The target is an archaeal protein of the TIGR04076 family: MYKTIFTVVDVQEPRSLDGEPTHVKGPCKMYLPGDRMTIVGNPGRLVLEETDSVCLAAFSAILPLASAMEREVTEPWDYIDKIKYFSCPDSERPVVFRVERVKVEQGEYPTPYGSK

The starting design is a 73-residue minibinder: MTVEELIESLENPNVRKALRTLLEPLKYDKADGEKPSELELRRLIRRAFRDDPKAYEEKGEEFFQAFKDEFIN

In silico complex, binder last:
């Protein structure tokens, strides 16, 4: 099974798009460089002990990628193991994450109840 | 010392970067008359020092008081 670690590498200042002034007042308030969101298993779950902060927009946006990271790569056209960066959905002041896909032992991350 | 001067006095560049990142939203909020909670500020400062726990033990309270004085008081 795999653990997927999203580590903040950049919290960007607001930027203008298409010559329009930005409407946001400053950079993201939820994340600092080095903050993590750690997701493990299928169905994927957040590992709270290895997570520093959660913006719901960023978290919901990373879930499809984290789910896809659980598959074994067997085809040459499948690039899932080569994805290294992901930005949150905020186009005016994005937070950029480094993505690490880490193989872990079965049972290393038990569920709260009914662990296997 | 100002918050900026305290940040730049730190040896660890990762901690400086995290504290600079923390500082920016607080400046925007201050201009709008908004204040952080003390609890949230303590949590953010502790997270910013993650890469240098020794520096946090030695200086974390000094940084909290400096941030509190500028952004809460």
């Amino acid at each position: 099974m795999y653990k997927t670690i999203f580590t903040v590498v950049d919290v960007q200042e607001p930027r203008s798009l298409d010559g329009e002034p930005t409407h946001v007042k400053g950079p993201c308030k939820m994340y600092l460089p080095g903050d993590r969101m750690t997701i493990v298993g299928n169905p994927g779950r957040l590992v709270l002990e290895e997570t520093d902060s959660v913006c719901l927009a960023a978290f919901s946006a990373i879930l499809p990628l984290a789910s896809a990271m659980e598959r074994e790569v067997t085809e040459p056209w499948d690039y899932i193991d080569k994805i290294k960066y992901f930005s949150c959905p905020d186009s005016e002041r994005p937070v950029v994450f480094r993505v690490e896909r880490v193989k872990v032992e079965q049972g290393e991350y038990p569920t709260p109840y009914g662990s296997k | 010392m100002t918050v900026e001067e305290l940040i730049e006095s730190l040896e660890n560049p990762n901690v400086r970067k995290a504290l600079r990142t923390l500082l920016e939203p607080l400046k925007y909020d201050k201009a709008d008359g908004e204040k952080p909670s003390e609890l949230e500020l303590r949590r953010l400062i502790r997270r910013a020092f993650r890469d240098d726990p020794k520096a946090y033990e030695e200086k974390g309270e000094e940084f909290f008081q400096a941030f509190k004085d500028e952004f809460i008081n």

The site is mostly loops, with strand residues V9, V11, G34 and D35 alongside. On binder helix 2, K17 hydrogen-bonds to the backbone of target V9, T21 rests against target V11, L32 and P33, and E24, P25 and Y28 gather around target P27. Binder D29 and D32 form salt bridges with target K29 and K25, respectively. Binder R47 on helix 3 pairs with target D35, and binder R50, in a loop, with target D35 and D52.

All structures and binding effects here are computed, not measured.

## Variant 1: E24D

The E24D variant is predicted to leave this binder far less able to bind the target. Binder E24 touches target P27 and lies near the like-charged target E13. Aspartate keeps that charge on a shorter side chain. No reliable pose emerges, so the contacts cannot explain why so small a change costs so much.

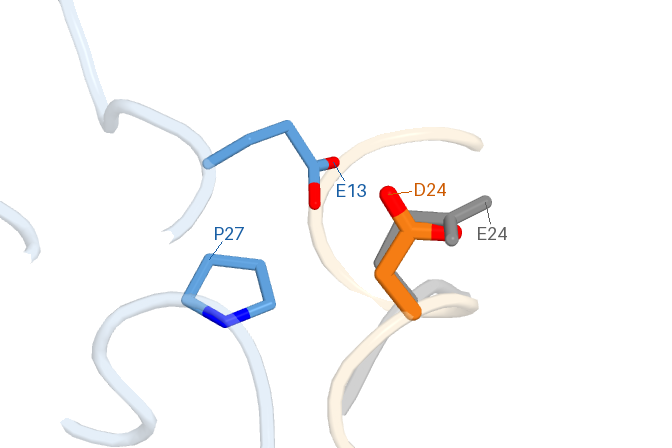
E24D, with the old side chain in gray, the new one in orange, and target E13 and P27 in blue. Only one of the repeated predictions is pictured each time, with dashes for its possible hydrogen bonds; a bond that most other predictions lack is treated as absent in the text.

## Variant 2: Y28D

Flag on Y28D: a large predicted affinity loss. Binder Y28 lies across target K25, G26 and P27, whereas the aspartate variant cannot be placed with confidence. A small charged group is probably a poor substitute for a broad ring covering a loop.

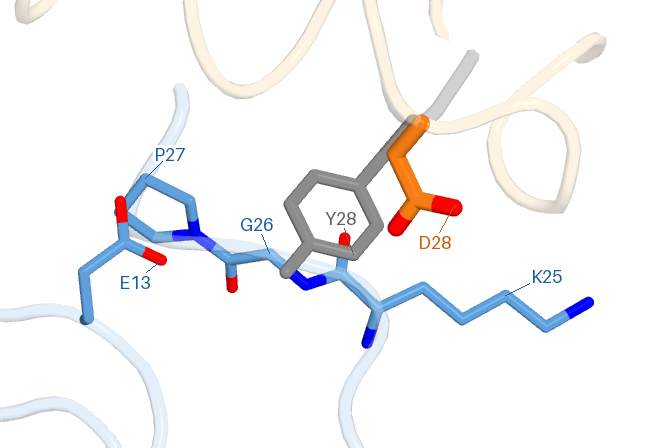
Y28D laid onto the earlier pose, near target E13, K25, G26 and P27.

## Variant 3: R47S

The R47S variant's modelled affinity sinks far below the running best. Binder R47 forms a salt bridge with target D35 and a hydrogen bond to the backbone of target M30. Serine has neither the charge nor the reach, which may be why the variant finds no convincing pose.

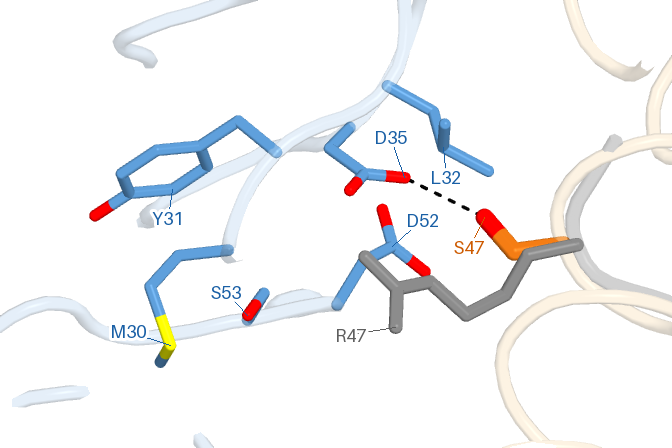
R47S with target M30, Y31, L32, D35, D52 and S53.

## Variant 4: L22Y

My prediction is that L22Y greatly weakens binding. Binder L22, on helix 2, only grazes target L32, and with tyrosine the complex becomes uncertain. The ring may not fit, but so faint a contact explains little.

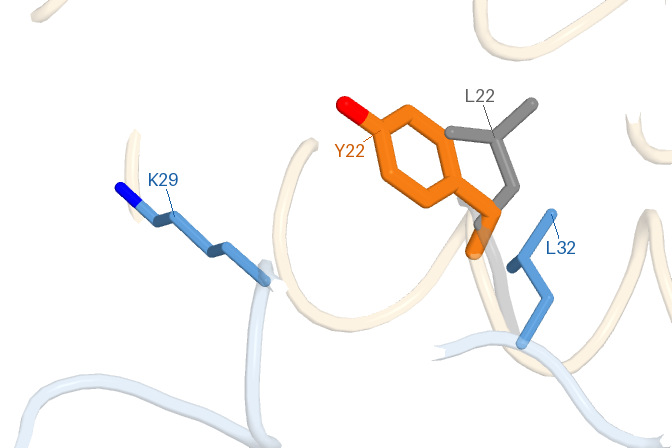
L22Y beside target K29 and L32.

## Variant 5: L22I+D29P

Introducing L22I+D29P into the binder sharply lowers its predicted affinity. No dependable pose remains. Proline removes the charge that pairs with target K29 and may distort helix 2, while isoleucine changes the branching beside target L32. Either mutation, or both, could be responsible.

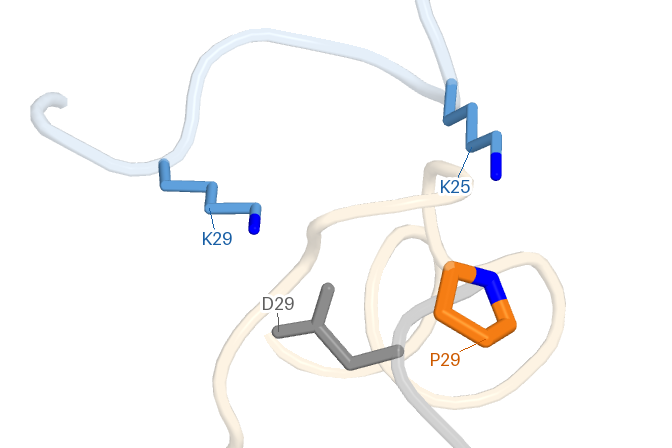
D29P laid onto the earlier pose, near target K25 and K29.

## Variant 6: D32M+R47N

The D32M+R47N variant is expected to be much less able to bind. Two charged side chains turn neutral, giving up salt bridges to target K25 and D35, and the binder's placement is unresolved. The result echoes R47S, although the methionine's share cannot be separated out.

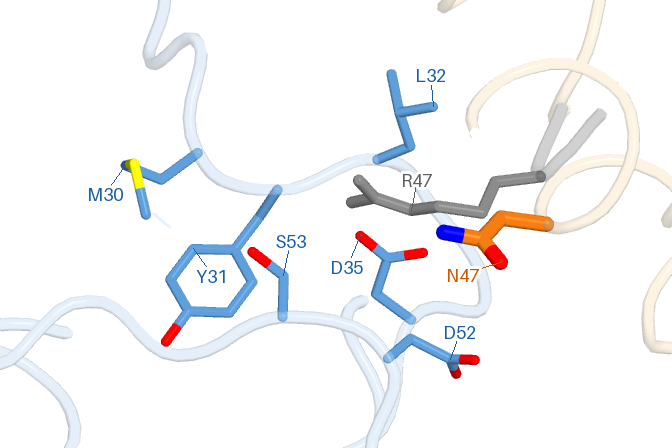
R47N with target M30, Y31, L32, D35, D52 and S53.

## Variant 7: P25R

Flag on P25R: a predicted affinity gain. Binder P25 sits against target P27 and K29. Arginine still leans on target K29 and adds a hydrogen bond to its backbone, though binder E24 loses touch with target P27.

A long hydrogen-bond donor plausibly suits a loop with exposed backbone carbonyls, and removing proline may also steady helix 2. This variant becomes the running best.

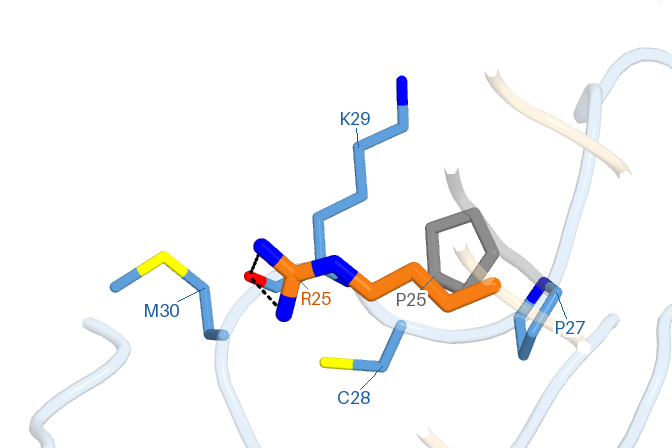
P25R beside target P27, C28, K29 and M30.

## Variant 8: D32Y+R47K

The D32Y+R47K variant's computed affinity rises above the running best. Binder position 32 trades its salt bridge with target K25 for packing against the same lysine. Binder K47 gives up the bond to the target M30 backbone, but keeps the salt bridge to target D35, nestles against that residue and hydrogen-bonds to target S53. Elsewhere, binder Y28 now touches target E13, and binder loop residue E34 pairs with target K29.

Neither mutation can be credited alone. Both join P25R in the running best.

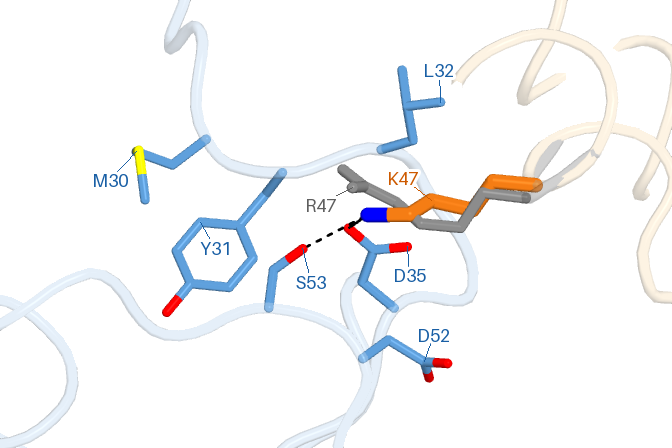
R47K with target M30, Y31, L32, D35, D52 and S53.

## Variant 9: R25D

I expect R25D to weaken binding severely. Binder R25 hydrogen-bonds to the backbone of target K29, and aspartate yields no trustworthy pose. An acid might look attractive beside a lysine, but it is short and cannot donate to a backbone carbonyl, which probably matters more here.

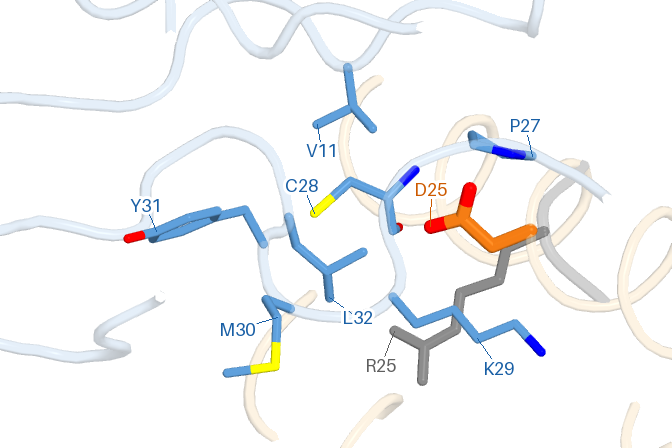
R25D laid onto the earlier pose, near target V11 and P27 through L32.

## Variant 10: A18Q

Introducing A18Q lowers the binder's modelled affinity by a wide margin. Binder A18, on helix 2, just brushes target L32 and P33, and glutamine leaves the binding mode in doubt. A light contact need not mean spare room: alanine may be what lets the helix approach closely.

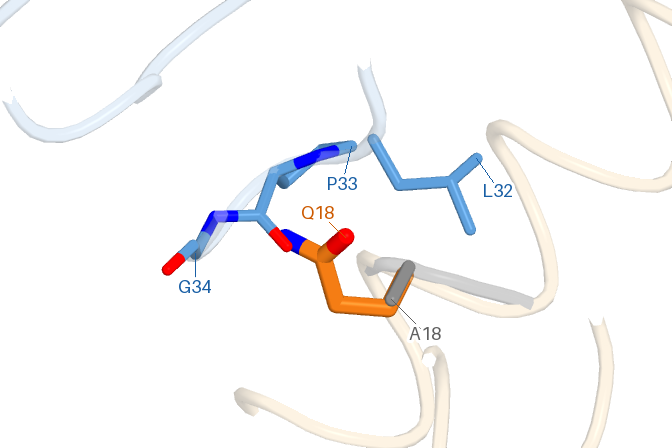
A18Q laid onto the earlier pose, near target L32, P33 and G34.

## Variant 11: Y32W

The Y32W variant is predicted to bind about as well as the running best. Tryptophan lies against target K25 as tyrosine does, and adds a hydrogen bond to its backbone. That bond brings no clear benefit, perhaps because it merely replaces one with water. The binder keeps Y32.

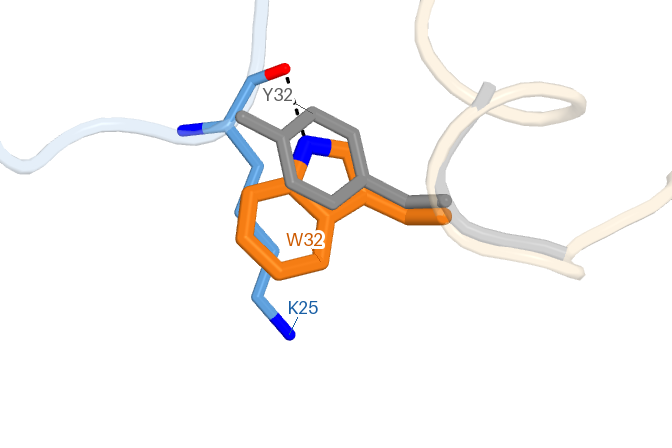
Y32W beside target K25.

## Variant 12: L22Y

Flag on L22Y, now made alongside P25R+D32Y+R47K: a large expected affinity loss. Again a marginal contact with target L32 gives way to an unreliable pose. Seeing this in both backgrounds suggests a problem at the position itself, possibly in the binder's own packing.

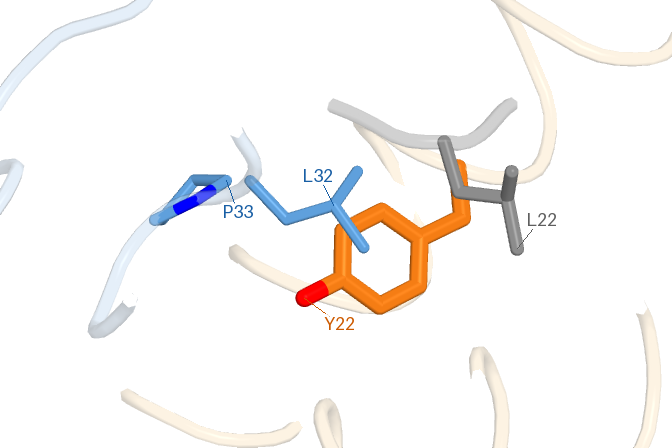
L22Y beside target L32 and P33.

## Variant 13: D29E+K47S

The D29E+K47S variant's predicted affinity falls far below the running best. Binder E29 preserves the salt bridge to target K29 and adds packing, and binder R50 gains a hydrogen bond to the target P33 backbone. Binder S47, however, only skims target L32 and D35, losing the salt bridge and the bond to target S53. Given R47S, the serine is the likelier cause, though it is not isolated here.

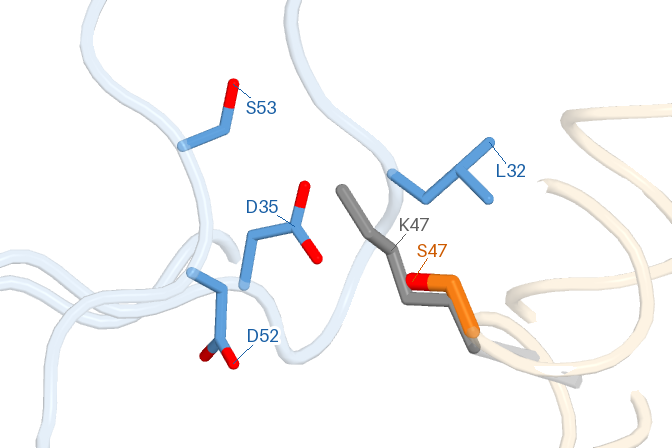
K47S with target L32, D35, D52 and S53.

## Variant 14: T21Y

My prediction is that T21Y makes binding much weaker. Binder T21 fits against the nonpolar patch of target V11, L32 and P33. Tyrosine gains a hydrogen bond to target D10 but leaves target L32, and binder Y28 loses its contacts with target E13 and P14. The bulky ring probably shifts the helix, so a local gain carries a cost two turns away.

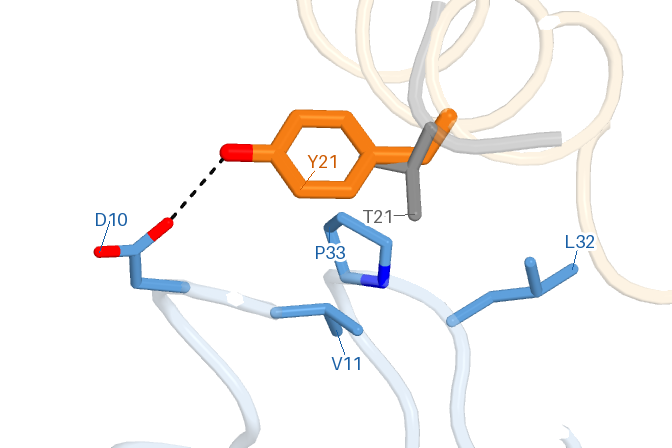
T21Y among target D10, V11, L32 and P33.

## Variant 15: E24I

Introducing E24I raises the binder's computed affinity. Glutamate holds a negative charge close to target E13, whereas isoleucine packs against that residue. Replacing repulsion with contact is the likely benefit, consistent with E24D, which keeps the charge and offers no improvement. E24I is carried forward in the running best.

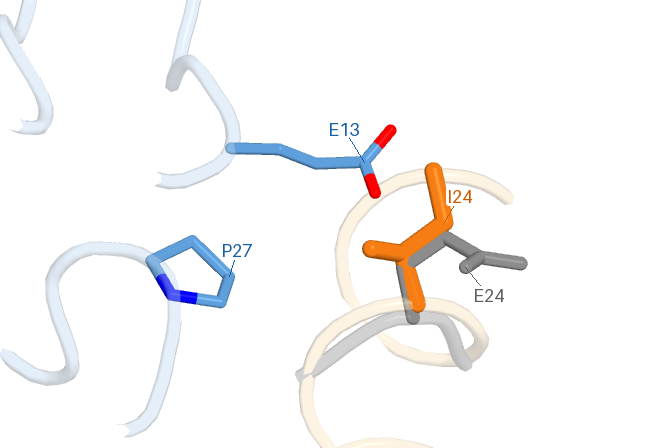
E24I beside target E13 and P27.

## Variant 16: Y28H

The Y28H variant is expected to leave this binder less able to bind. Binder Y28 hydrogen-bonds to target E13 and spreads over target E13, P14, K25, G26 and P27. Histidine bonds to target E13 and the K25 backbone, but its packing shrinks to target G26 and P27. Binder R25 also loses a hydrogen bond to the target Y31 backbone. Broad coverage seems to be worth more than the added polar contact, and tyrosine stays.

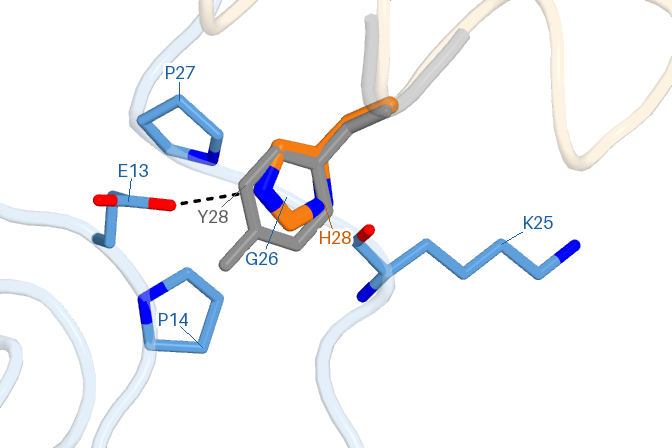
Y28H with target E13, P14, K25, G26 and P27.

## Variant 17: K17V

Flag on K17V: little or no predicted change in affinity. Valine keeps the contact with target P33 and drops the hydrogen bond to the target V9 backbone, suggesting that this bond contributes little. The running best retains K17.

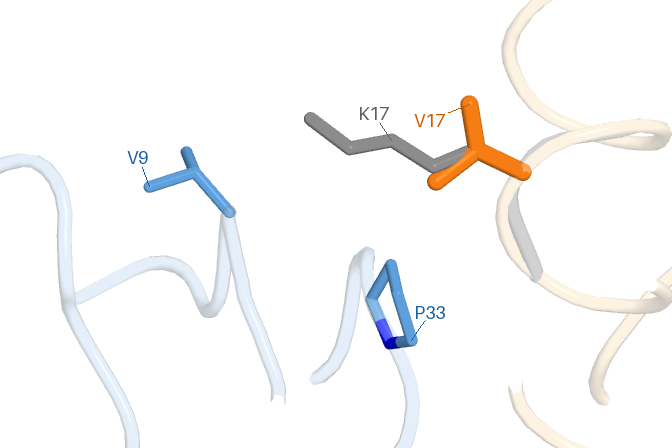
K17V beside target V9 and P33.

## Variant 18: R25F

The R25F variant's modelled affinity sinks below the running best. Phenylalanine touches target V11, P27, C28, K29 and L32, but cannot make arginine's hydrogen bonds to the backbone of target K29 and Y31. Binder I24 gains contact with target P27, while binder E34 loses its salt bridge to target K29, and binder K47 its packing against target D35 and bond to target S53. The wider nonpolar contact apparently does not repay these losses, so R25 stays.

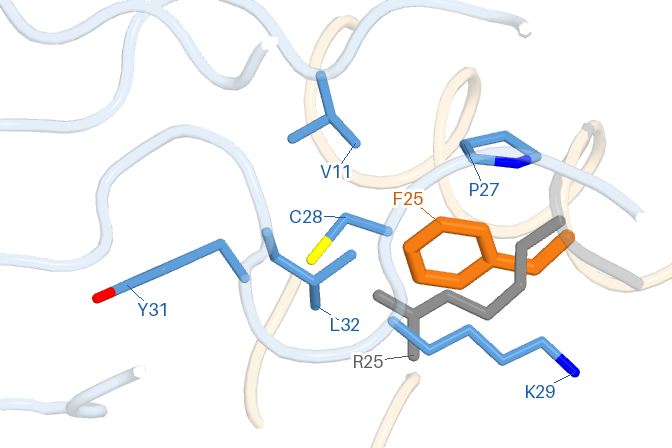
R25F among target V11, P27, C28, K29, Y31 and L32.

## What the predictions favor

The best design overall carries E24I+P25R+D32Y+R47K: MTVEELIESLENPNVRKALRTLLIRLKYDKAYGEKPSELELRRLIRKAFRDDPKAYEEKGEEFFQAFKDEFIN

It is predicted to bind far better than the starting design, and its interface is modelled with confidence.

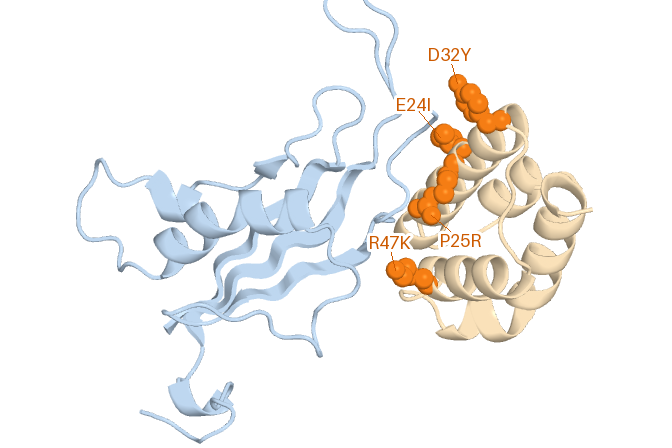
The whole final complex, with the target in pale blue, the binder in pale orange, and the side chains that differ from the start as orange spheres.

Along binder helix 2, the predictions favor a broad aromatic ring at 28 to cover target K25 to P27 and reach target E13 and P14. They favor a long hydrogen-bond donor at binder 25 for the backbone of target K29 and Y31, and a nonpolar side chain at binder 24 beside target E13. Binder 18 and 21 appear to need compact residues against target L32 and P33. There is more freedom at binder 17, where lysine or valine serves, and at binder 32, where tyrosine or tryptophan does.

Around this core, the favored design matches charges. Binder D29 and E34 pair with target K29, while binder K47 and R50 meet the acidic patch of target D35 and D52. A long, positive side chain at 47 has the strongest support, as binder 34 and 50 are never varied.

On the binder, the predictions argue against aspartate at 24, 25 or 28, phenylalanine at 25, histidine at 28, glutamine at 18, tyrosine at 21 or 22, and a short neutral residue at 47. Added contacts tend not to pay when they disturb the ones that already hold the interface together.